Engineer: The surface this binder covers on the flagellar transcriptional regulator FlhD is mostly helical, with leucines and methionines lying among charged and polar side chains. The binder is an antibody Fv with a heavy chain, HC, and a light chain, LC.

The target sequence is: MQANELTMEIKELNLTYLMLAQQMVRADKDMAIFRLGISKDIAEILGVLTPGQILKLSNSNMMLCRIRFDDSLVLGMLANYGKEKTMVQSHAAILLAGQPVEEIS

The starting design is: VH: QVQLVQSGAEVKKPGSSVKVSCKASGYTSKYQLISWVRQAPGQGLEYLGIIFPTFGNPNYNEKFKGRVTITADKSTSTAYMELSSLRSEDTAVYYCARSVFSFESGTYGEHVWGQGTMVTVSS VL: DVVMTQSPLSLPVTLGQPASISCRSSQSLVDIFGDIDLYWFQQRPGQSPRRLIYEASNRSSGVPDRFSGSGSGTDFTLKISRVEAEDVGVYYCMQSFTTNETFGQGTKLEIK

The two are predicted to dock like this:
Amino acid sequence: MQANELTMEIKELNLTYLMLAQQMVRADKDMAIFRLGISKDIAEILGVLTPGQILKLSNSNMMLCRIRFDDSLVLGMLANYGKEKTMVQSHAAILLAGQPVEEIS
Amino acid sequence: QVQLVQSGAEVKKPGSSVKVSCKASGYTSKYQLISWVRQAPGQGLEYLGIIFPTFGNPNYNEKFKGRVTITADKSTSTAYMELSSLRSEDTAVYYCARSVFSFESGTYGEHVWGQGTMVTVSS
Amino acid sequence: DVVMTQSPLSLPVTLGQPASISCRSSQSLVDIFGDIDLYWFQQRPGQSPRRLIYEASNRSSGVPDRFSGSGSGTDFTLKISRVEAEDVGVYYCMQSFTTNETFGQGTKLEIK
């Protein structure tokens, strides 16, 4: 995939993410804050954006969403998943990924 | 070069519903927005709502809350506006309009309107 | 809702002379991107509207140079530097700052 094609894929992902996030906020703002891992202020802004403003916001070379579970322990467990084929280790990674990540460093 | 073709004129009785179609011919885009606007005889323009067909996410003018439904069928490039519980003051020409966002320019390119659909509500 | 107020509502103009249409919004139309969510439309007699100006000052494709838009915040102006016969019609400003887009009342431009 060419670099220009990857940039367009990033923008389309941003668009899909923002449209979904807005729908979640409009349906249940507190649940959206929890599920998206966003602040109340961001949720309120997302809820009132026009479709045209969402399109402008999605036009970035940077991903607007991030991996919520960026704990190196969780990612390490997922990287070992195929080696052990153990439900215990995959189960532990799923359980840890279900918790809000606290900034530790 | 893009044309929006709307369904034909309709005469309706009070209390009934009308569904107007708007088909885009020519170039189709994932980033198109379809809005609906009406104009009563001798009056100005009044916004009804907008839809992003790729996601099916309509937004409505609160004045028409509960009476207007805007949908889209991506496979046929057709948007629909349905207005229920019609009253005589709903007599108007109903327009669809299309705008397309360009990631390259960071702004909206073409903005085209359908030919309009006359809806007459009379007893 | 954002209220859009146009003046004048009727604008008789001599061919070849300039015309100016004012539009005022009840709140600022500058969005979080710094763009001005203000648009101008022209509706010729018996025709569908067409967009003339987007984001306050940018001409749409195919719109003659004699049309220009200006303004910021809450006060906007559409100017026609030299009115031609085909400019007859009704002109509308519109805001898309909110999800409930609203139009001005319209300005009917006519010759003489």

Analyst: All the structures and binding effects we discuss are computed predictions, not measurements. Numbering runs sequentially along each chain rather than by an antibody scheme. Residues marked HC or LC are the binder's, and the others are the target's.

Engineer: What happens with HC Phe101 to Gly? The ring, in the third HC loop, rests on target Leu55, Lys56 and Asn59.

Analyst: It scores below the start, which remains our working design. Glycine makes no lasting contact, and the hydrogen bond from the HC Phe103 backbone to target Asn59 disappears. HC Val100 and HC Phe103 pick up Leu55, but apparently cannot make up for the ring.

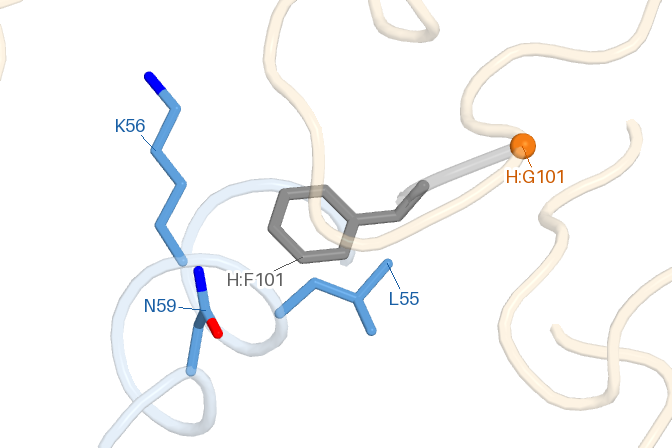
HC Phe101 to Gly, with the old side chain in gray, the new residue in orange, and target Leu55, Lys56 and Asn59 in blue. The close-ups each come from a single predicted structure, whose polar contacts are dashed; the discussion ignores those that don't recur across predictions.

Engineer: In the second HC loop, HC Asn59 hydrogen-bonds to target Arg26. How does HC Asn59 to Asp fare?

Analyst: It scores about level with the working design and is not kept. The hydrogen bond becomes a salt bridge, whose benefit may be offset by the cost of taking water away from the charges.

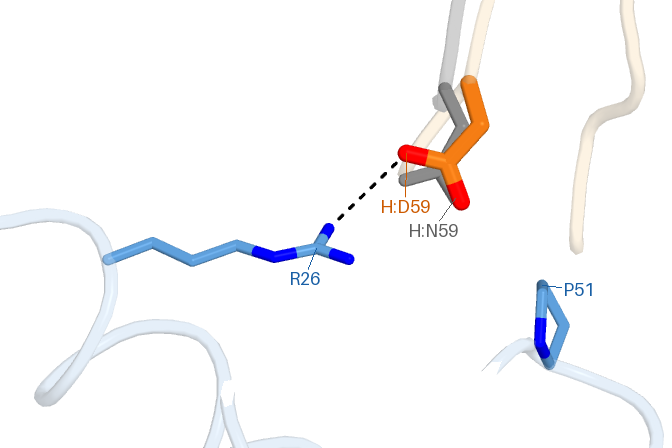
HC Asn59 to Asp, beside target Arg26 and Pro51.

Engineer: And HC Phe103 to Arg? This third-loop ring lies against target Met8, Lys11, Ser58 and Asn59, while its backbone bonds to Asn59.

Analyst: That design scores far below the working design. No reliable bound arrangement emerges, so I can't describe new contacts. A positive charge plausibly suits neither the nonpolar Met8 nor the like-charged Lys11.

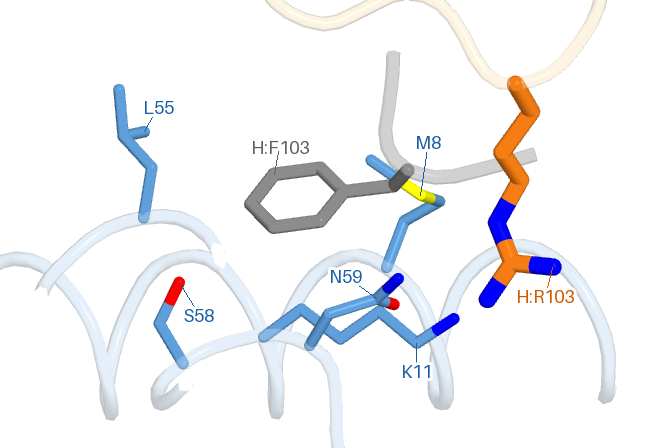
HC Phe103 to Arg, overlaid on the working design's pose, with target Met8, Lys11, Leu55, Ser58 and Asn59.

Engineer: What about the opposite charge among those same neighbors, HC Phe103 to Glu?

Analyst: It scores below the working design. Glutamate only grazes Met8, Lys11 and Asn59, and HC Tyr31 loses its hydrogen bond to target Glu12. Any attraction to Lys11 seems a poor exchange for the ring's packing.

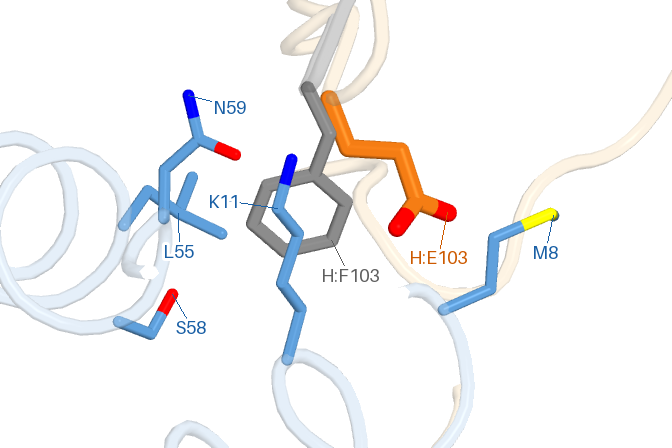
HC Phe103 to Glu, with target Met8, Lys11, Leu55, Ser58 and Asn59.

Engineer: HC Leu33, in the first HC loop, touches target Pro51 and Leu55. What does HC Leu33 to Asp do?

Analyst: The result scores below the working design. Aspartate has no stable partner on the target, and two hydrogen bonds go, from HC Tyr108 to Gly52 and from LC Asp37 to Gln53. A short, charged side chain is probably a poor cover for this nonpolar patch.

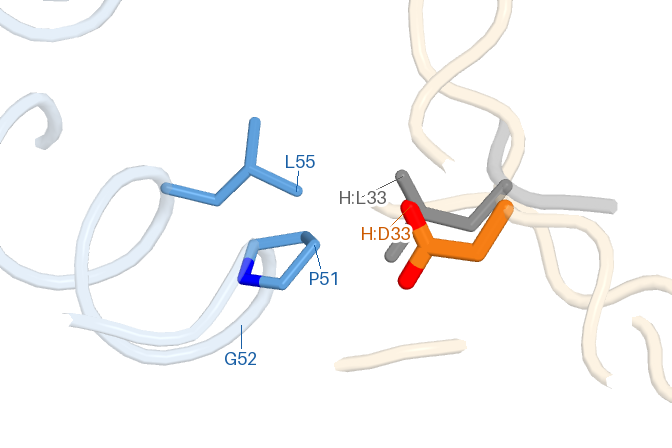
HC Leu33 to Asp, near target Pro51, Gly52 and Leu55.

Engineer: In the first LC loop, LC Asp35 forms a salt bridge with target Lys56. How about LC Asp35 to Trp?

Analyst: The two designs score about the same, so aspartate stays. Tryptophan lies against Lys56 and Leu57, and the loop's contacts shift: LC Ile32 reaches Ile45, LC Phe33 leaves Gln53 and Lys56 for Leu49, and LC Asp31 trades its Lys56 salt bridge for a hydrogen bond to Gln53. The new contacts may roughly repay the lost ones.

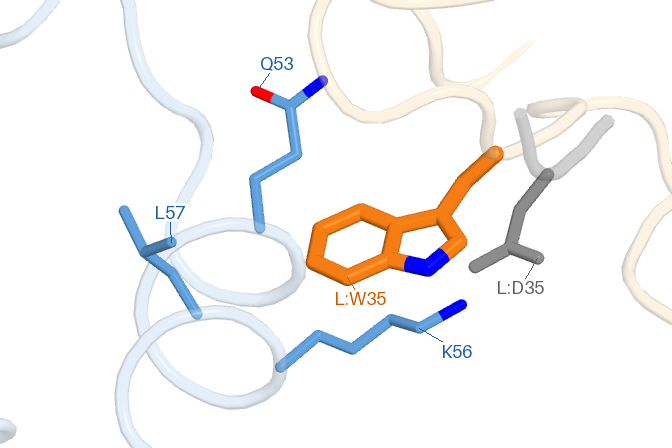
LC Asp35 to Trp, with target Gln53, Lys56 and Leu57.

Engineer: HC Gly106, in the third HC loop, only brushes target Asn59. What comes of HC Gly106 to Ser?

Analyst: It scores on a par with the working design, which stays as it is. Serine hydrogen-bonds to Asn59, but HC Phe103 loses contact with Ser58 and LC Asp37 loses its bond to Gln53, so the changes may cancel.

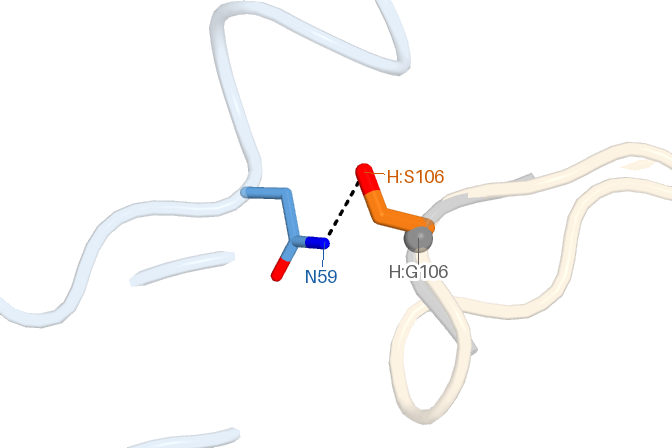
HC Gly106 to Ser, beside target Asn59.

Engineer: Take HC Phe103 to His, at the ring that meets target Met8, Lys11, Ser58 and Asn59. Where does that land?

Analyst: It scores below the working design, and its placement on the target is too uncertain to read contacts from. My inference is that a smaller, more polar ring cannot supply phenylalanine's nonpolar surface.

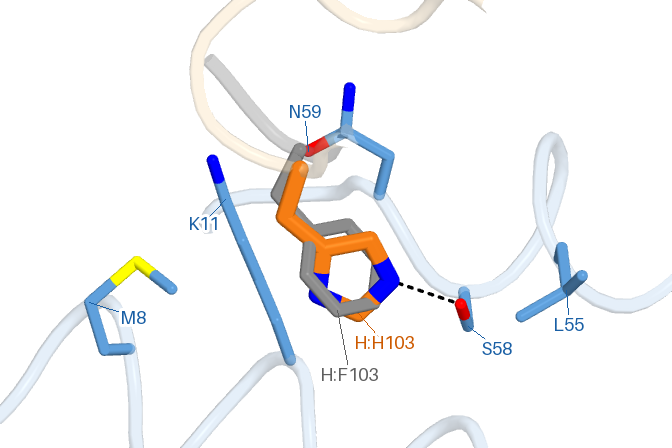
HC Phe103 to His, with target Met8, Lys11, Leu55, Ser58 and Asn59.

Engineer: In the same loop, HC Tyr108 sits against target Gly52 and hydrogen-bonds to its backbone. What about HC Tyr108 to Val?

Analyst: That scores about even with the working design and is not carried forward. Valine makes no persistent target contact, and LC Phe33 and LC Asp37 both let go of Gln53. The contacts don't explain why this costs so little, though the result suggests tyrosine's hydrogen bond brings little net benefit.

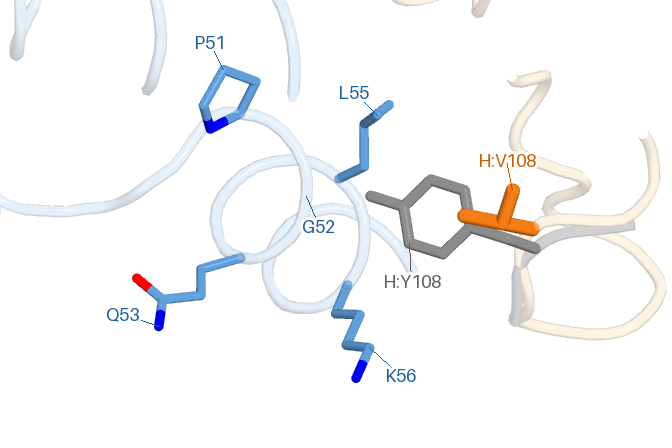
HC Tyr108 to Val, with target Pro51, Gly52, Gln53, Leu55 and Lys56.

Engineer: HC Asn59 to Gln lengthens the side chain that bonds to target Arg26. How does it compare?

Analyst: It scores level with the working design, so asparagine remains. Glutamine gives up Arg26 and rests on Pro51. Since asparagine, aspartate and glutamine fare alike, the link to Arg26 probably isn't decisive.

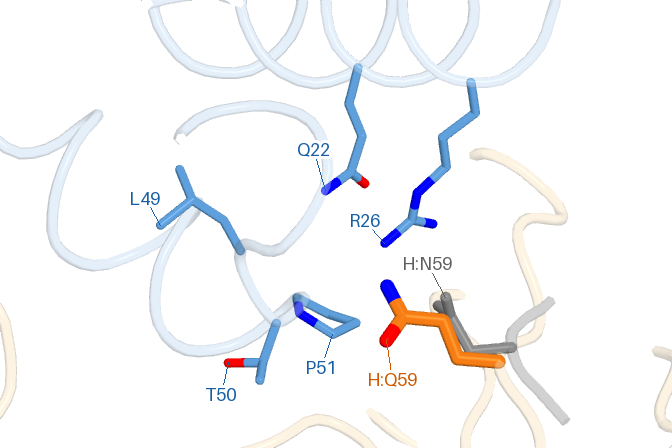
HC Asn59 to Gln, with target Gln22, Arg26, Leu49, Thr50 and Pro51.

Engineer: LC Thr99, in the third LC loop, contacts Thr50 in a target loop. What happens with LC Thr99 to Leu?

Analyst: This scores above the working design and takes its place. Leucine keeps the Thr50 contact and also reaches Val48. The longer, nonpolar side chain likely shields more hydrophobic surface from water at the end of that target helix.

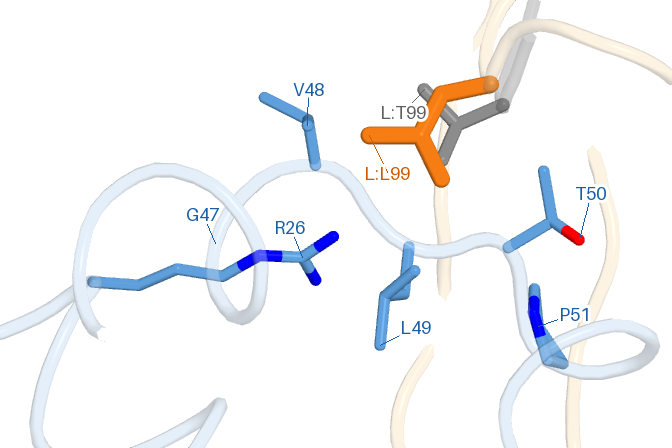
LC Thr99 to Leu, with target Arg26, Gly47, Val48, Leu49, Thr50 and Pro51.

Engineer: With LC Leu99 in place, what about HC Phe101 to Tyr, where the ring covers target Leu55, Lys56 and Asn59?

Analyst: It scores much the same as the working design, and phenylalanine stays. Tyrosine preserves those contacts and adds a hydrogen bond to Asn59. The ring seems to do the work, while the added bond may simply replace one to water.

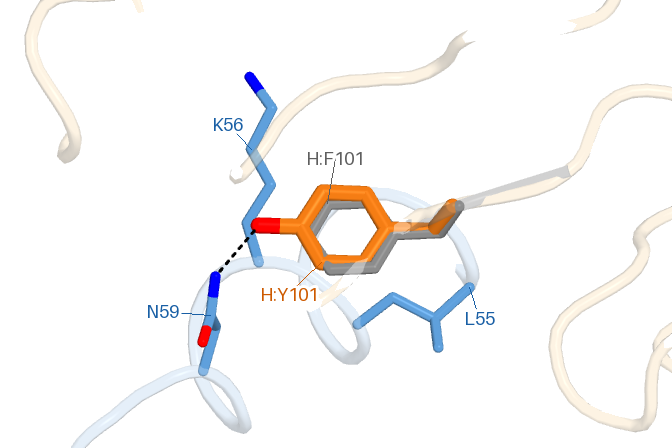
HC Phe101 to Tyr, beside target Leu55, Lys56 and Asn59.

Engineer: In the working design, HC Tyr108 bonds to the target's Gly52 backbone and now leans on Leu55. How does HC Tyr108 to Phe do?

Analyst: It scores above the working design, so it is carried forward with LC Leu99. The hydrogen bond is gone, and the ring lies against both Gly52 and Leu55. Phenylalanine may offer packing without the cost of burying a hydroxyl, whereas valine sheds the hydroxyl and the packing together.

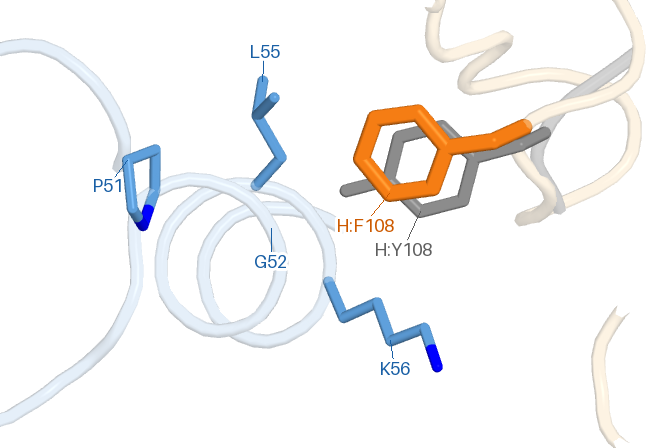
HC Tyr108 to Phe, with target Pro51, Gly52, Leu55 and Lys56.

Engineer: LC Phe33, in the first LC loop, currently touches target Lys56 and Leu57. What does LC Phe33 to Leu give?

Analyst: A design that scores above the working design and succeeds it. Leucine holds the same contacts, while LC Ile32 gains Leu57 and LC Asp37 hydrogen-bonds to Gln53. The smaller side chain perhaps lets its neighbors settle closer to the target.

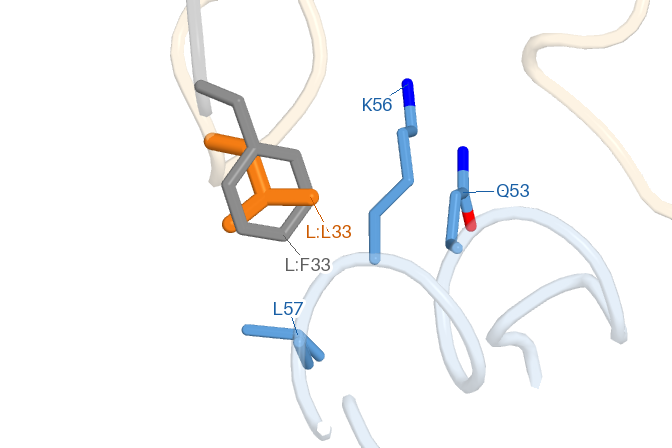
LC Phe33 to Leu, near target Gln53, Lys56 and Leu57.

Engineer: HC Phe103 still meets target Met8, Lys11, Ser58 and Asn59. What about HC Phe103 to Ser?

Analyst: That one scores far below the working design. Serine keeps no dependable contact, even through the backbone. Together with arginine, glutamate and histidine, it suggests that this site needs a large hydrophobic group spanning the two stretches of target chain.

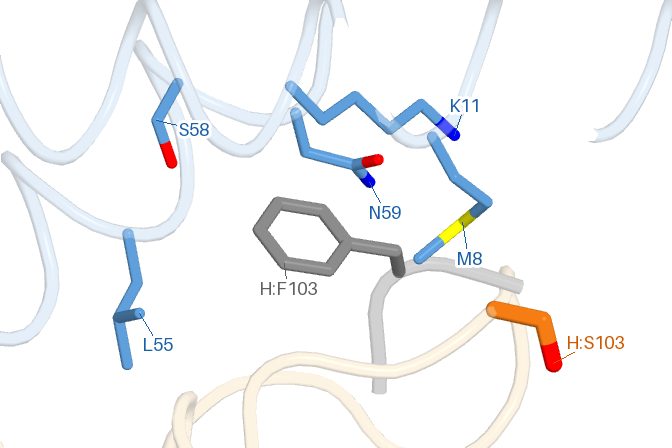
HC Phe103 to Ser, with target Met8, Lys11, Leu55, Ser58 and Asn59.

Engineer: And HC Phe101 to Leu, at the ring lying over target Leu55, Lys56 and Asn59?

Analyst: The leucine design scores below the working design. It retains Leu55 and Lys56 but misses Asn59, while HC Tyr31 loses Met8 and HC Phe103 loses Ser58. With tyrosine tolerated and glycine not, the position appears to need the breadth of an aromatic ring.

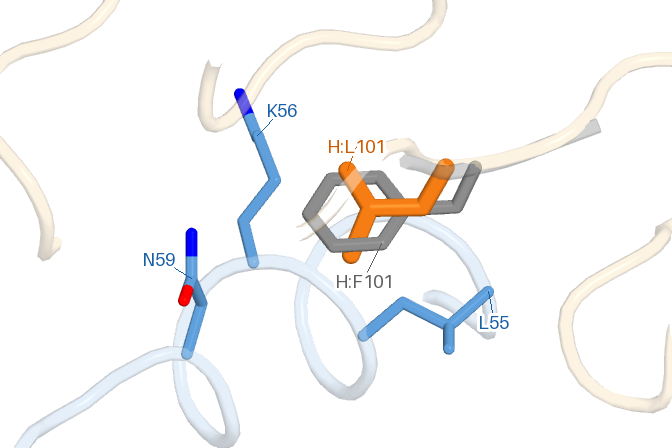
HC Phe101 to Leu, beside target Leu55, Lys56 and Asn59.

Engineer: LC Ser96, in the third LC loop, has only glancing contact with target Thr50 and Gln53. How does LC Ser96 to Ala compare?

Analyst: It scores about level with the working design and is not adopted. Alanine skims the same residues, so the hydroxyl probably contributes little.

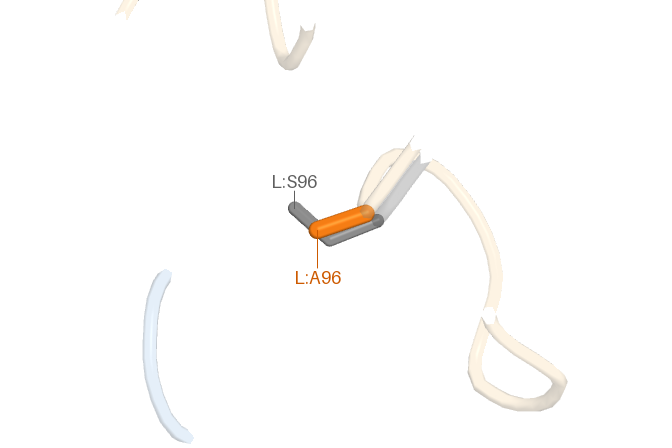
LC Ser96 to Ala, with no target residue near enough to be drawn.

Engineer: Nearby, LC Thr98 just grazes target Thr50. What happens with LC Thr98 to Tyr?

Analyst: It scores below the working design. Despite its size, tyrosine also hardly meets Thr50. Elsewhere, LC Asp31 loses its salt bridge to Lys56, while HC Phe108 gains contact with that lysine. The bulky ring may disturb neighboring loops, but its own contacts don't explain the drop.

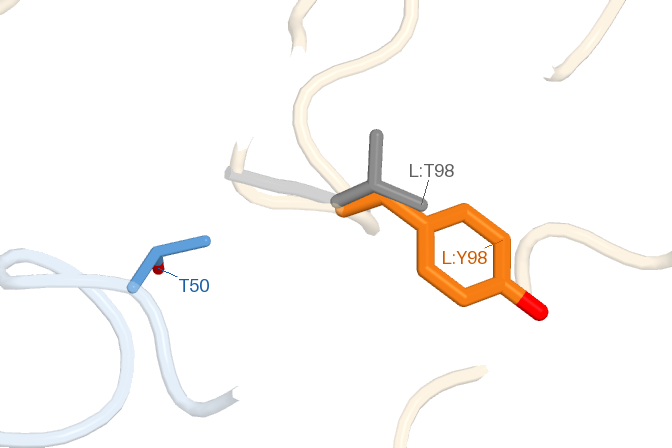
LC Thr98 to Tyr, beside target Thr50.

Engineer: Which design is best overall?

Analyst: The one combining LC Thr99 to Leu, HC Tyr108 to Phe and LC Phe33 to Leu. It scores far above the start, and its interface is predicted with confidence.

Its sequence is: VH: QVQLVQSGAEVKKPGSSVKVSCKASGYTSKYQLISWVRQAPGQGLEYLGIIFPTFGNPNYNEKFKGRVTITADKSTSTAYMELSSLRSEDTAVYYCARSVFSFESGTFGEHVWGQGTMVTVSS VL: DVVMTQSPLSLPVTLGQPASISCRSSQSLVDILGDIDLYWFQQRPGQSPRRLIYEASNRSSGVPDRFSGSGSGTDFTLKISRVEAEDVGVYYCMQSFTLNETFGQGTKLEIK

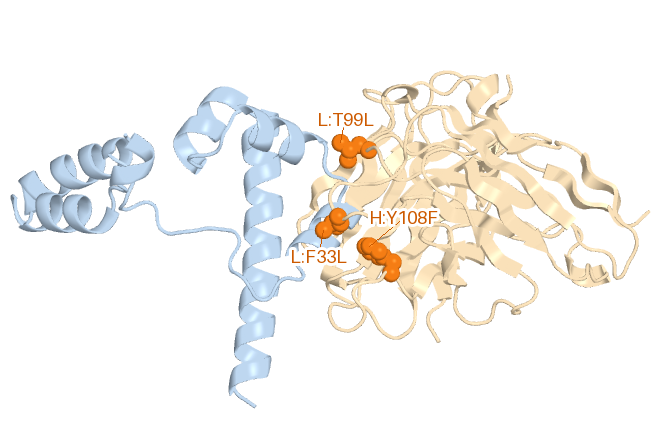
The whole final complex, with the target in pale blue, the binder in pale orange, and the side chains that differ from the start as orange spheres.

Engineer: So what does this target want from a binder?

Analyst: The predictions favor well-fitted hydrophobic side chains. That means phenylalanine at HC 103 against target Met8, Lys11, Ser58 and Asn59, phenylalanine or tyrosine at HC 101, and leucine at HC 33 over Pro51 and Leu55. They also prefer phenylalanine at HC 108 against Gly52 and Leu55, leucine at LC 33 beside Lys56 and Leu57, and leucine at LC 99 reaching Val48.

Around these, the modelled interface has HC Tyr31, HC Phe52 and HC Phe55 covering the helix that bears Leu15, with HC Lys30 paired to Glu12 and HC Asn57 bonded to Gln23. LC Asp31, LC Asp35, LC Asp37 and LC Glu55 surround Lys56 with negative charge. Of this supporting group, only LC Asp35 is varied, and it tolerates tryptophan, so the case for the others rests on contacts alone.

The predictions disfavor charged or polar replacements at HC 103, aspartate at HC 33, loss of the ring at HC 101 and a bulky tyrosine at LC 98. New hydrogen bonds to target Asn59 or a salt bridge to Arg26 bring no clear predicted gain, so nonpolar fit is the better priority on this surface.